# Substitutions in a nanobody against a BrnT family toxin

The target is a bacterial BrnT family toxin: MKFEWDEEKNKTNQIKYGISFDVAREIFDDPFTLSFLDERFNYLEERWISIGQSKNDKIIVVAHLFYNEKGEEIIRIISARKATQKERKAYEKI

The starting nanobody, numbered sequentially along its chain: EVQLVESGGGLVQPGGSLTLSCAASGSTFSLYNMAWYRQAPGKKRELVAGINIFGATGYMDSVKGRFTISRDNAKNSVYLQMNSLRAEDTAVYYCAAFSYETELYIYWGQGTLVTVSS

Here is the predicted structure of the unmutated complex.
């Protein structure tokens, strides 16, 4: 599994939401991460939403792509924010 | 909807090994997080190991280093390799599947019994 992102988006995400993409990446090590396709986007690329826990026990919502390139699975992080109370409760039902 | 069938349970001596298998049918297996739970007599069902759709794994502390969860999406299967078995590992083991798309409904297998005894 490889991770990639736009470094300018990483910087703006830290300013806007207080979360770096290095921290957001941590949720993909959480075996209970909930992931689903984001229906708001065109069918030209599949955009995912994942809800998971960071190493510091924060529940984070990450928008990302997930694709295979040259036999390697890649997650491209687009944005990350803290889960709302509703989203945290959904995650905790597991 | 998903149907899950466990296999591989049995009687084994302390220190022995078993491999549990869970075959899934129905919906797209690759979209499900998978887990193994167990329930000993008189105890509540507890999470043993989990594996998400990206392949990340997690284990309860008492089985770390002894148990390994894995998945094979081409075979619609999840496995639990159990090594260095102890008497306290005696339980019915359940395969579980869930996703956000199922509104967090957990599909359960029927269970397979593991007995660790001299």
């Amino acid at each position: 599994m490889k991770f990639e992102w736009d470094e300018e988006k990483n910087k703006t995400n830290q300013i806007k939401y207080g979360i770096s993409f290095d921290v957001a990446r941590e949720i993909f090590d959480d075996p209970f991460t909930l992931s689903f396709l984001d229906e708001r986007f065109n069918y030209l690329e599949e955009r995912w939403i994942s809800i998971g826990q960071s190493k510091n026990d924060k529940i984070i919502v990450v928008a990302h792509l997930f694709y295979n390139e040259k036999g390697e699975e890649i997650i491209r992080i687009i944005s990350a924010r803290k889960a709302t109370q509703k989203e945290r409760k959904a995650y905790e039902k597991i | 909807e998903v149907q899950l069938v466990e296999s591989g349970g049995g009687l084994v001596q302390p220190g022995g090994s078993l491999t549990l298998s869970c075959a899934a049918s129905g919906s797209t297996f690759s979209l499900y997080n998978m887990a193994w739970y167990r329930q000993a007599p008189g105890k509540k069902r507890e999470l043993v190991a989990g594996i998400n759709i990206f392949g990340a794994t997690g284990y309860m502390d008492s089985v770390k280093g002894r148990f390994t969860i894995s998945r094979d999406n081409a075979k619609n299967s999840v496995y639990l390799q159990m090594n260095s078995l102890r008497a306290e590992d005696t339980a019915v083991y359940y395969c579980a599947a869930f996703s956000y798309e199922t509104e967090l409904y957990i599909y359960w297998g029927q269970g397979t019994l593991v007995t660790v005894s001299s």

All structures and binding outcomes here are computed predictions, with no experimental measurement behind them.

## Step 1: G58I

What happens when the nanobody's G58, in CDR2, becomes a branched isoleucine?

Result: Predicted affinity decreases. G58 only grazes target P31, and with isoleucine the nanobody cannot be placed reliably. The position may need glycine's small size or backbone freedom. The starting design remains the parent, the design on which the next substitution is made.

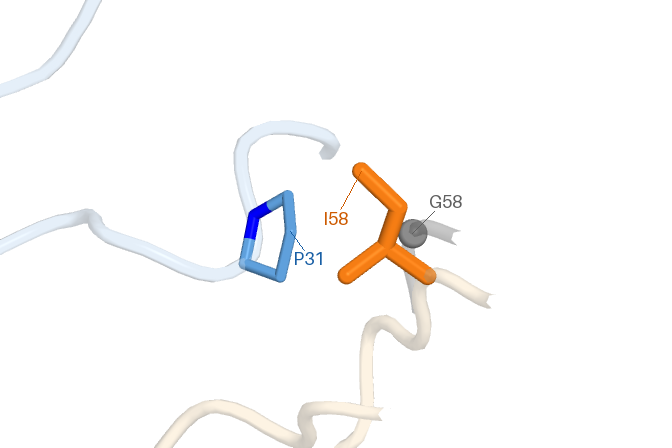
G58I beside target P31, with the old residue in gray, the new in orange and the target's residues in blue. Only one of the repeated predictions is pictured each time, with dashes for its possible hydrogen bonds; the text follows the consensus of the predictions, so the two can differ.

## Step 2: Y100Q

How does a flexible, polar glutamine compare with the tyrosine at CDR3 position 100?

Result: The substitution is expected to hurt and is dropped. Y100 rests against target L34 and F36, whereas the variant has no dependable binding geometry. An amide is probably a poor replacement for a ring on this hydrophobic patch.

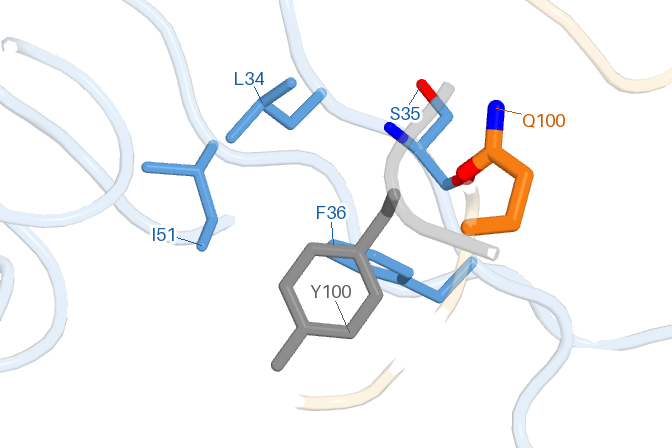
Y100Q with target L34, S35, F36 and I51.

## Step 3: F54L

Leucine is hydrophobic like phenylalanine, but smaller. What does it do at CDR2 position 54?

Result: It lowers predicted affinity, so F54 stays. The ring nestles among target M1, F28, S35, H64, F66 and I75. The leucine variant's placement is uncertain, but this aromatic-rich site plausibly needs a large, flat side chain to fill it.

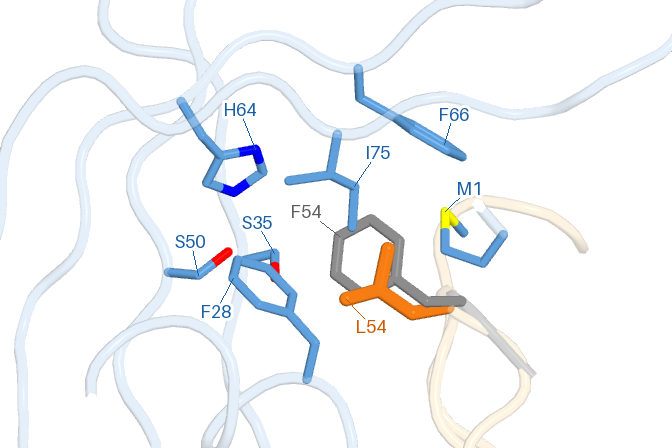
F54L laid onto the parent's pose, among target residues including M1, F28, H64, F66 and I75.

## Step 4: L31F

What follows from the reverse exchange, leucine to phenylalanine, at CDR1 position 31?

Result: Predicted affinity increases, and the variant becomes the parent. L31 only brushes target W48, while F31 lies against both W48 and L37. The larger ring appears to reach hydrophobic surface on the target's strands that leucine leaves uncovered.

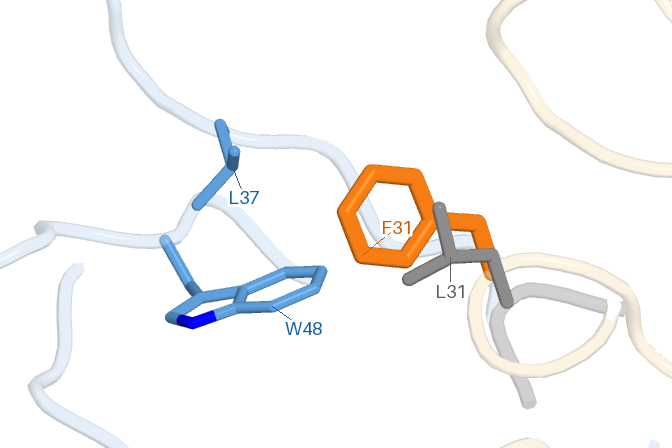
L31F with target L37 and W48.

## Step 5: Y100I

With F31 in place, how does a purely hydrophobic isoleucine fare at CDR3 position 100?

Result: Isoleucine is expected to hurt, and Y100 is kept. In this parent the tyrosine touches target L34, F36 and I51, while the variant yields no trustworthy pose. Hydrophobic character alone seems insufficient here.

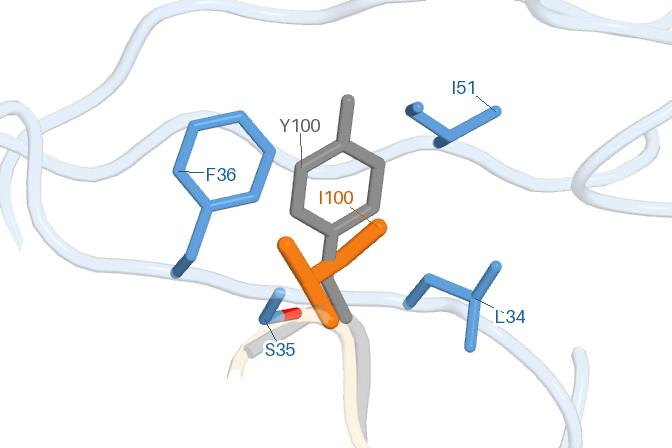
Y100I with target L34, S35, F36 and I51.

## Step 6: S30R

What is the effect of replacing the short S30 in CDR1 with a long, positively charged arginine?

Result: The substitution is expected to help, and R30 is carried forward. Serine has no consistent partner on the target, whereas arginine forms a salt bridge with target E46. Its reach and complementary charge likely explain the gain.

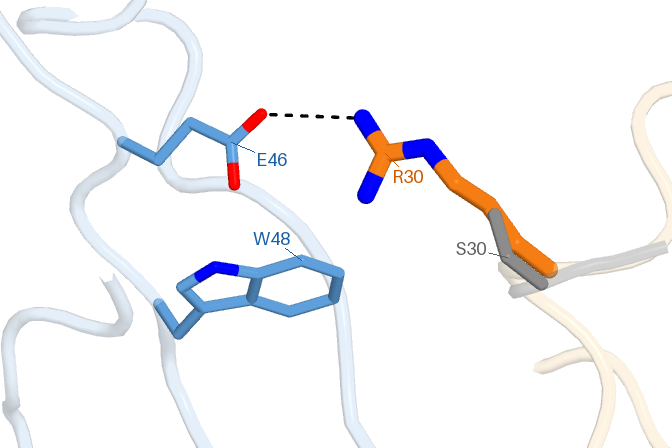
S30R with target E46 and W48.

## Step 7: Y100I

How does the same CDR3 isoleucine behave now that the parent also carries R30?

Result: Predicted affinity again decreases, leaving the parent unchanged. Y100 now spans target L34, F36, I51 and A90, but I100 retains only L34 and F36. This suggests that the shorter side chain cannot cover the whole patch.

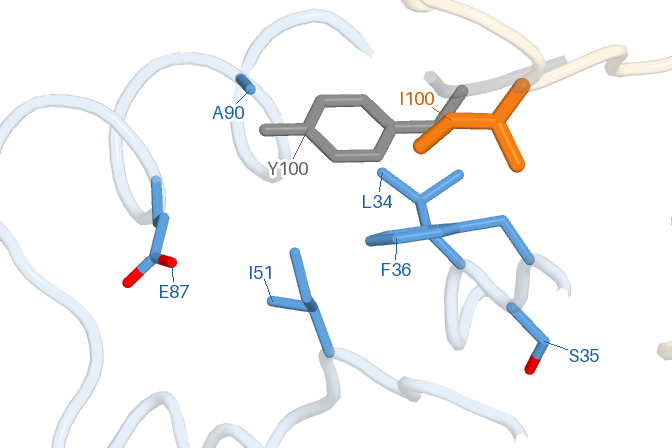
Y100I with target L34, S35, F36, I51, E87 and A90.

## Step 8: G50W

What happens when G50 in CDR2 becomes tryptophan, the largest residue?

Result: Predicted affinity falls, and glycine stays. G50 skims target P31 and F32, and W50 presses against both. Elsewhere, nanobody L104 gains target I94, while nanobody Y100 loses target A90. The bulk may shift the interface at a cost that outweighs the added packing.

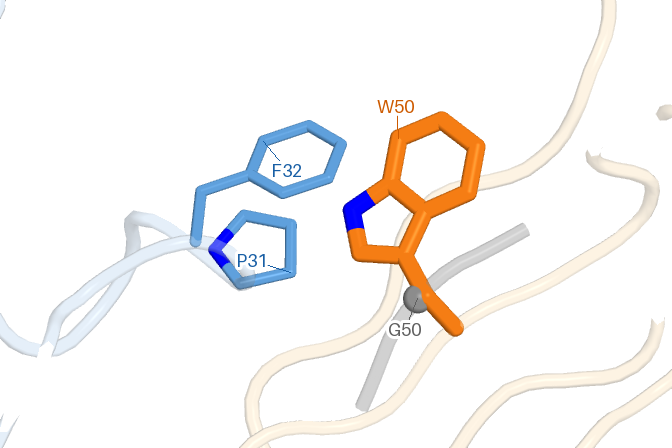
G50W with target P31 and F32.

## Step 9: N52Y

How does the design respond to a tyrosine in place of N52 in CDR2?

Result: Predicted affinity decreases sharply, so the parent stands. N52 hydrogen-bonds to the backbone of target F28 and D30 and sits against P31, with which it also shares a main-chain hydrogen bond. The variant cannot be positioned with confidence. A bulky ring probably cannot reproduce the compact amide's bonding geometry.

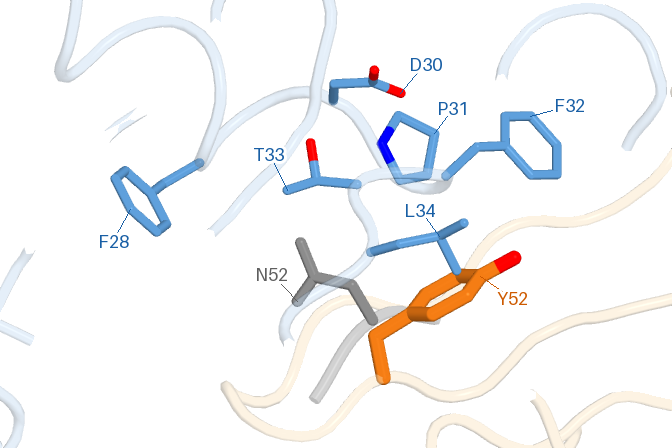
N52Y with target residues including F28, D30 and P31.

## Step 10: N33T

Threonine is polar like asparagine, but branches next to the backbone. What does it do at CDR1 position 33?

Result: It brings a large increase in predicted affinity and joins the parent. Like N33, the new threonine hydrogen-bonds to the backbone of target T33, and it adds contact with target F32. Its hydroxyl and methyl groups seem well matched to a polar backbone beside an aromatic ring.

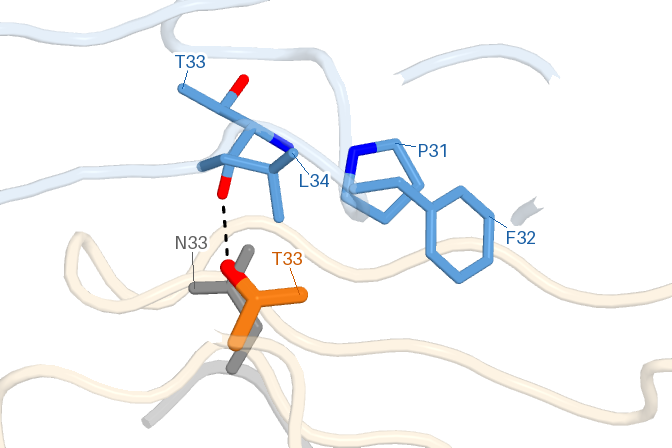
Nanobody N33T with target P31, F32, T33 and L34.

## Step 11: Y100N

On this new parent, what comes of a small, polar asparagine at CDR3 position 100?

Result: The change is expected to hurt and is not kept. N100 still meets target L34 and F36 but gives up tyrosine's contacts with I51 and A90. Isoleucine loses the same contacts, which points to size and shape more than polarity.

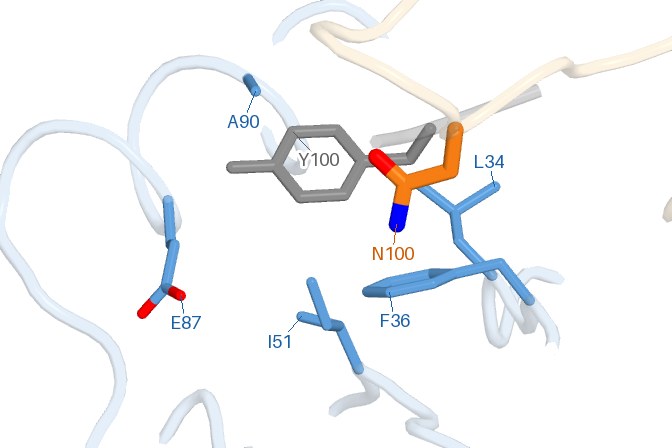
Y100N with target L34, F36, I51, E87 and A90.

## Step 12: T102E

What does a negatively charged glutamate do in place of T102 in CDR3?

Result: Predicted affinity is essentially unchanged, and the parent keeps T102. Either residue makes only glancing contact with target K86. No salt bridge appears, so a nearby opposite charge does not guarantee a gain.

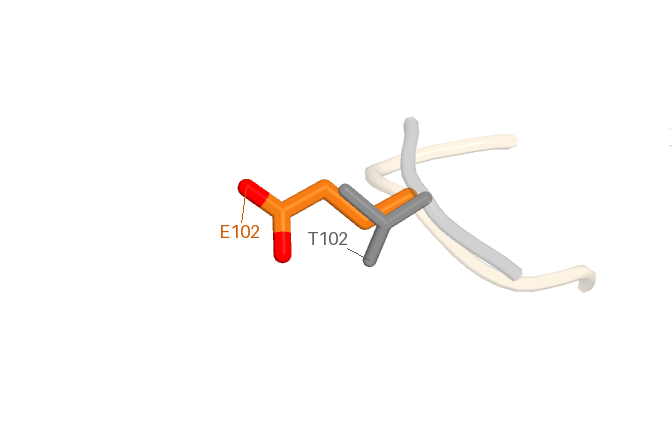
T102E, with no target residue close enough to draw.

## Step 13: A56W

How does enlarging A56 in CDR2 to tryptophan affect the design?

Result: It is expected to hurt badly, and alanine is retained. A56 lies against target D29. W56 reaches M1 and F28 as well, but nanobody N52 loses its hydrogen bond to the backbone of target F28. The ring may gain its contacts by disturbing a more valuable neighbouring interaction.

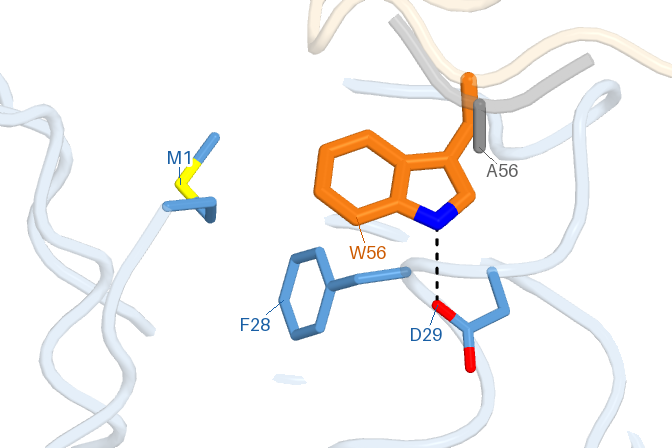
A56W with target M1, F28 and D29.

## Step 14: G50F

What happens with phenylalanine, a smaller aromatic than tryptophan, at CDR2 position 50?

Result: Predicted affinity drops steeply, so G50 remains. Where glycine lightly touches target P31 and F32, F50 contacts F32, L34 and I94. Nanobody L47 and L104 gain target I94 and F36 respectively, and nanobody E103 forms a salt bridge with target K86.

However, nanobody T33 loses both its packing against target F32 and its hydrogen bond to target T33, and nanobody N52 loses its bond to target F28. The ring seems to force a different fit, whose new contacts do not repay these losses.

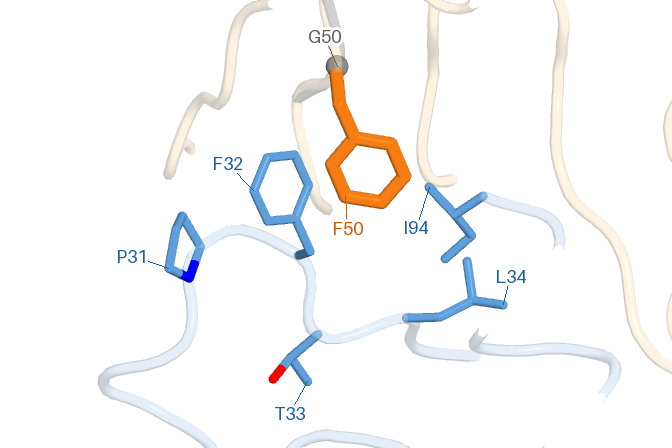
G50F, with the parent laid onto the new pose, beside target P31, F32, T33, L34 and I94.

## Step 15: E101D

What is the effect of shortening E101 in CDR3 while keeping its charge?

Result: Predicted affinity holds about level, and the substitution is not adopted. E101 scarcely reaches target F36, and D101 has no stable contact, although nanobody L104 picks up target I94. Position 101 appears peripheral.

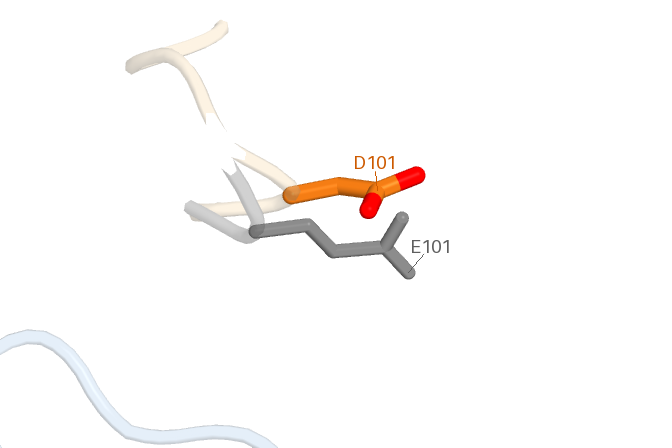
E101D, with no target residue near enough to show.

## Step 16: I53V

How does trimming I53 in CDR2 to valine play out?

Result: It is expected neither to help nor to hurt, and I53 stays. Isoleucine touches target S35 and W48, while valine keeps only W48. The S35 contact therefore seems to contribute little.

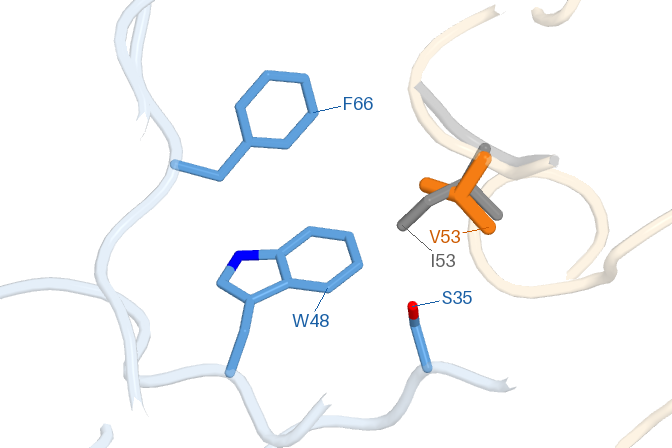
I53V with target S35, W48 and F66.

## Step 17: Y100T

Threonine offers a hydroxyl without a ring. How does it fare at CDR3 position 100?

Result: Predicted affinity decreases, and the parent keeps tyrosine. T100 holds on to target L34 and adds a hydrogen bond to the backbone of S35, but loses F36, I51 and A90. The bond apparently cannot make up for the lost hydrophobic coverage.

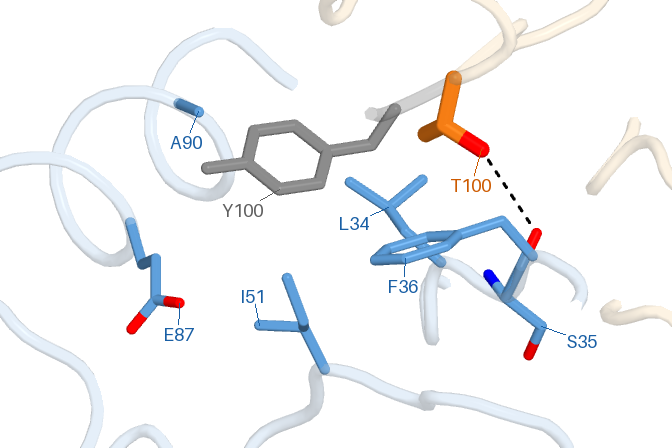
Y100T with target L34, S35, F36, I51, E87 and A90.

## The design with S30R, L31F and N33T

The best design carries these three substitutions. Its interface is modelled with confidence, and its predicted affinity is far above that of the starting nanobody.

Its sequence: EVQLVESGGGLVQPGGSLTLSCAASGSTFRFYTMAWYRQAPGKKRELVAGINIFGATGYMDSVKGRFTISRDNAKNSVYLQMNSLRAEDTAVYYCAAFSYETELYIYWGQGTLVTVSS

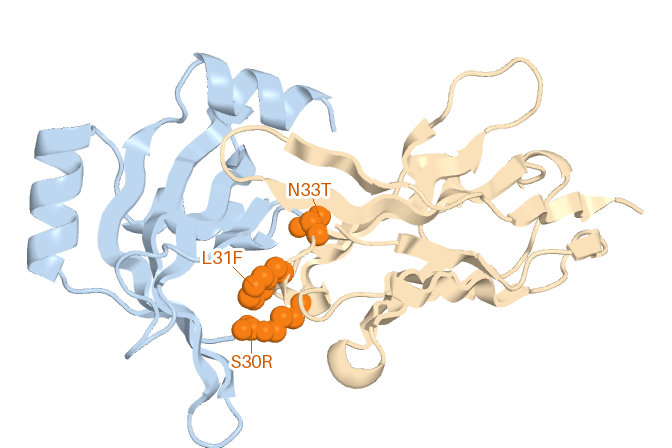
The final complex, with the target in pale blue, the nanobody in pale orange and the side chains that differ from the start as orange spheres.

## What this target wants from a binder

The predictions favor aromatic side chains on the target's hydrophobic patches: nanobody F54 among target M1, F28, H64, F66 and I75, nanobody Y100 across target L34, F36, I51 and A90, and nanobody F31 on target L37 and W48. Nanobody L47, F98 and L104 add hydrophobic contacts, though no step tests them.

Along the target's stretch from F28 to T33, the predictions favor compact polar residues that bond to the backbone, namely nanobody N52 and T33. Charge is expected to help where it forms a salt bridge, as nanobody R30 does with target E46. The nanobody also tolerates valine at 53, aspartate at 101 and glutamate at 102, without predicted benefit.

The changes to avoid in the nanobody are smaller, non-aromatic residues at 54 and 100, and bulky ones at 50, 52, 56 and 58. Extra packing is expected to hurt when it comes at the expense of hydrogen bonds to the target's backbone.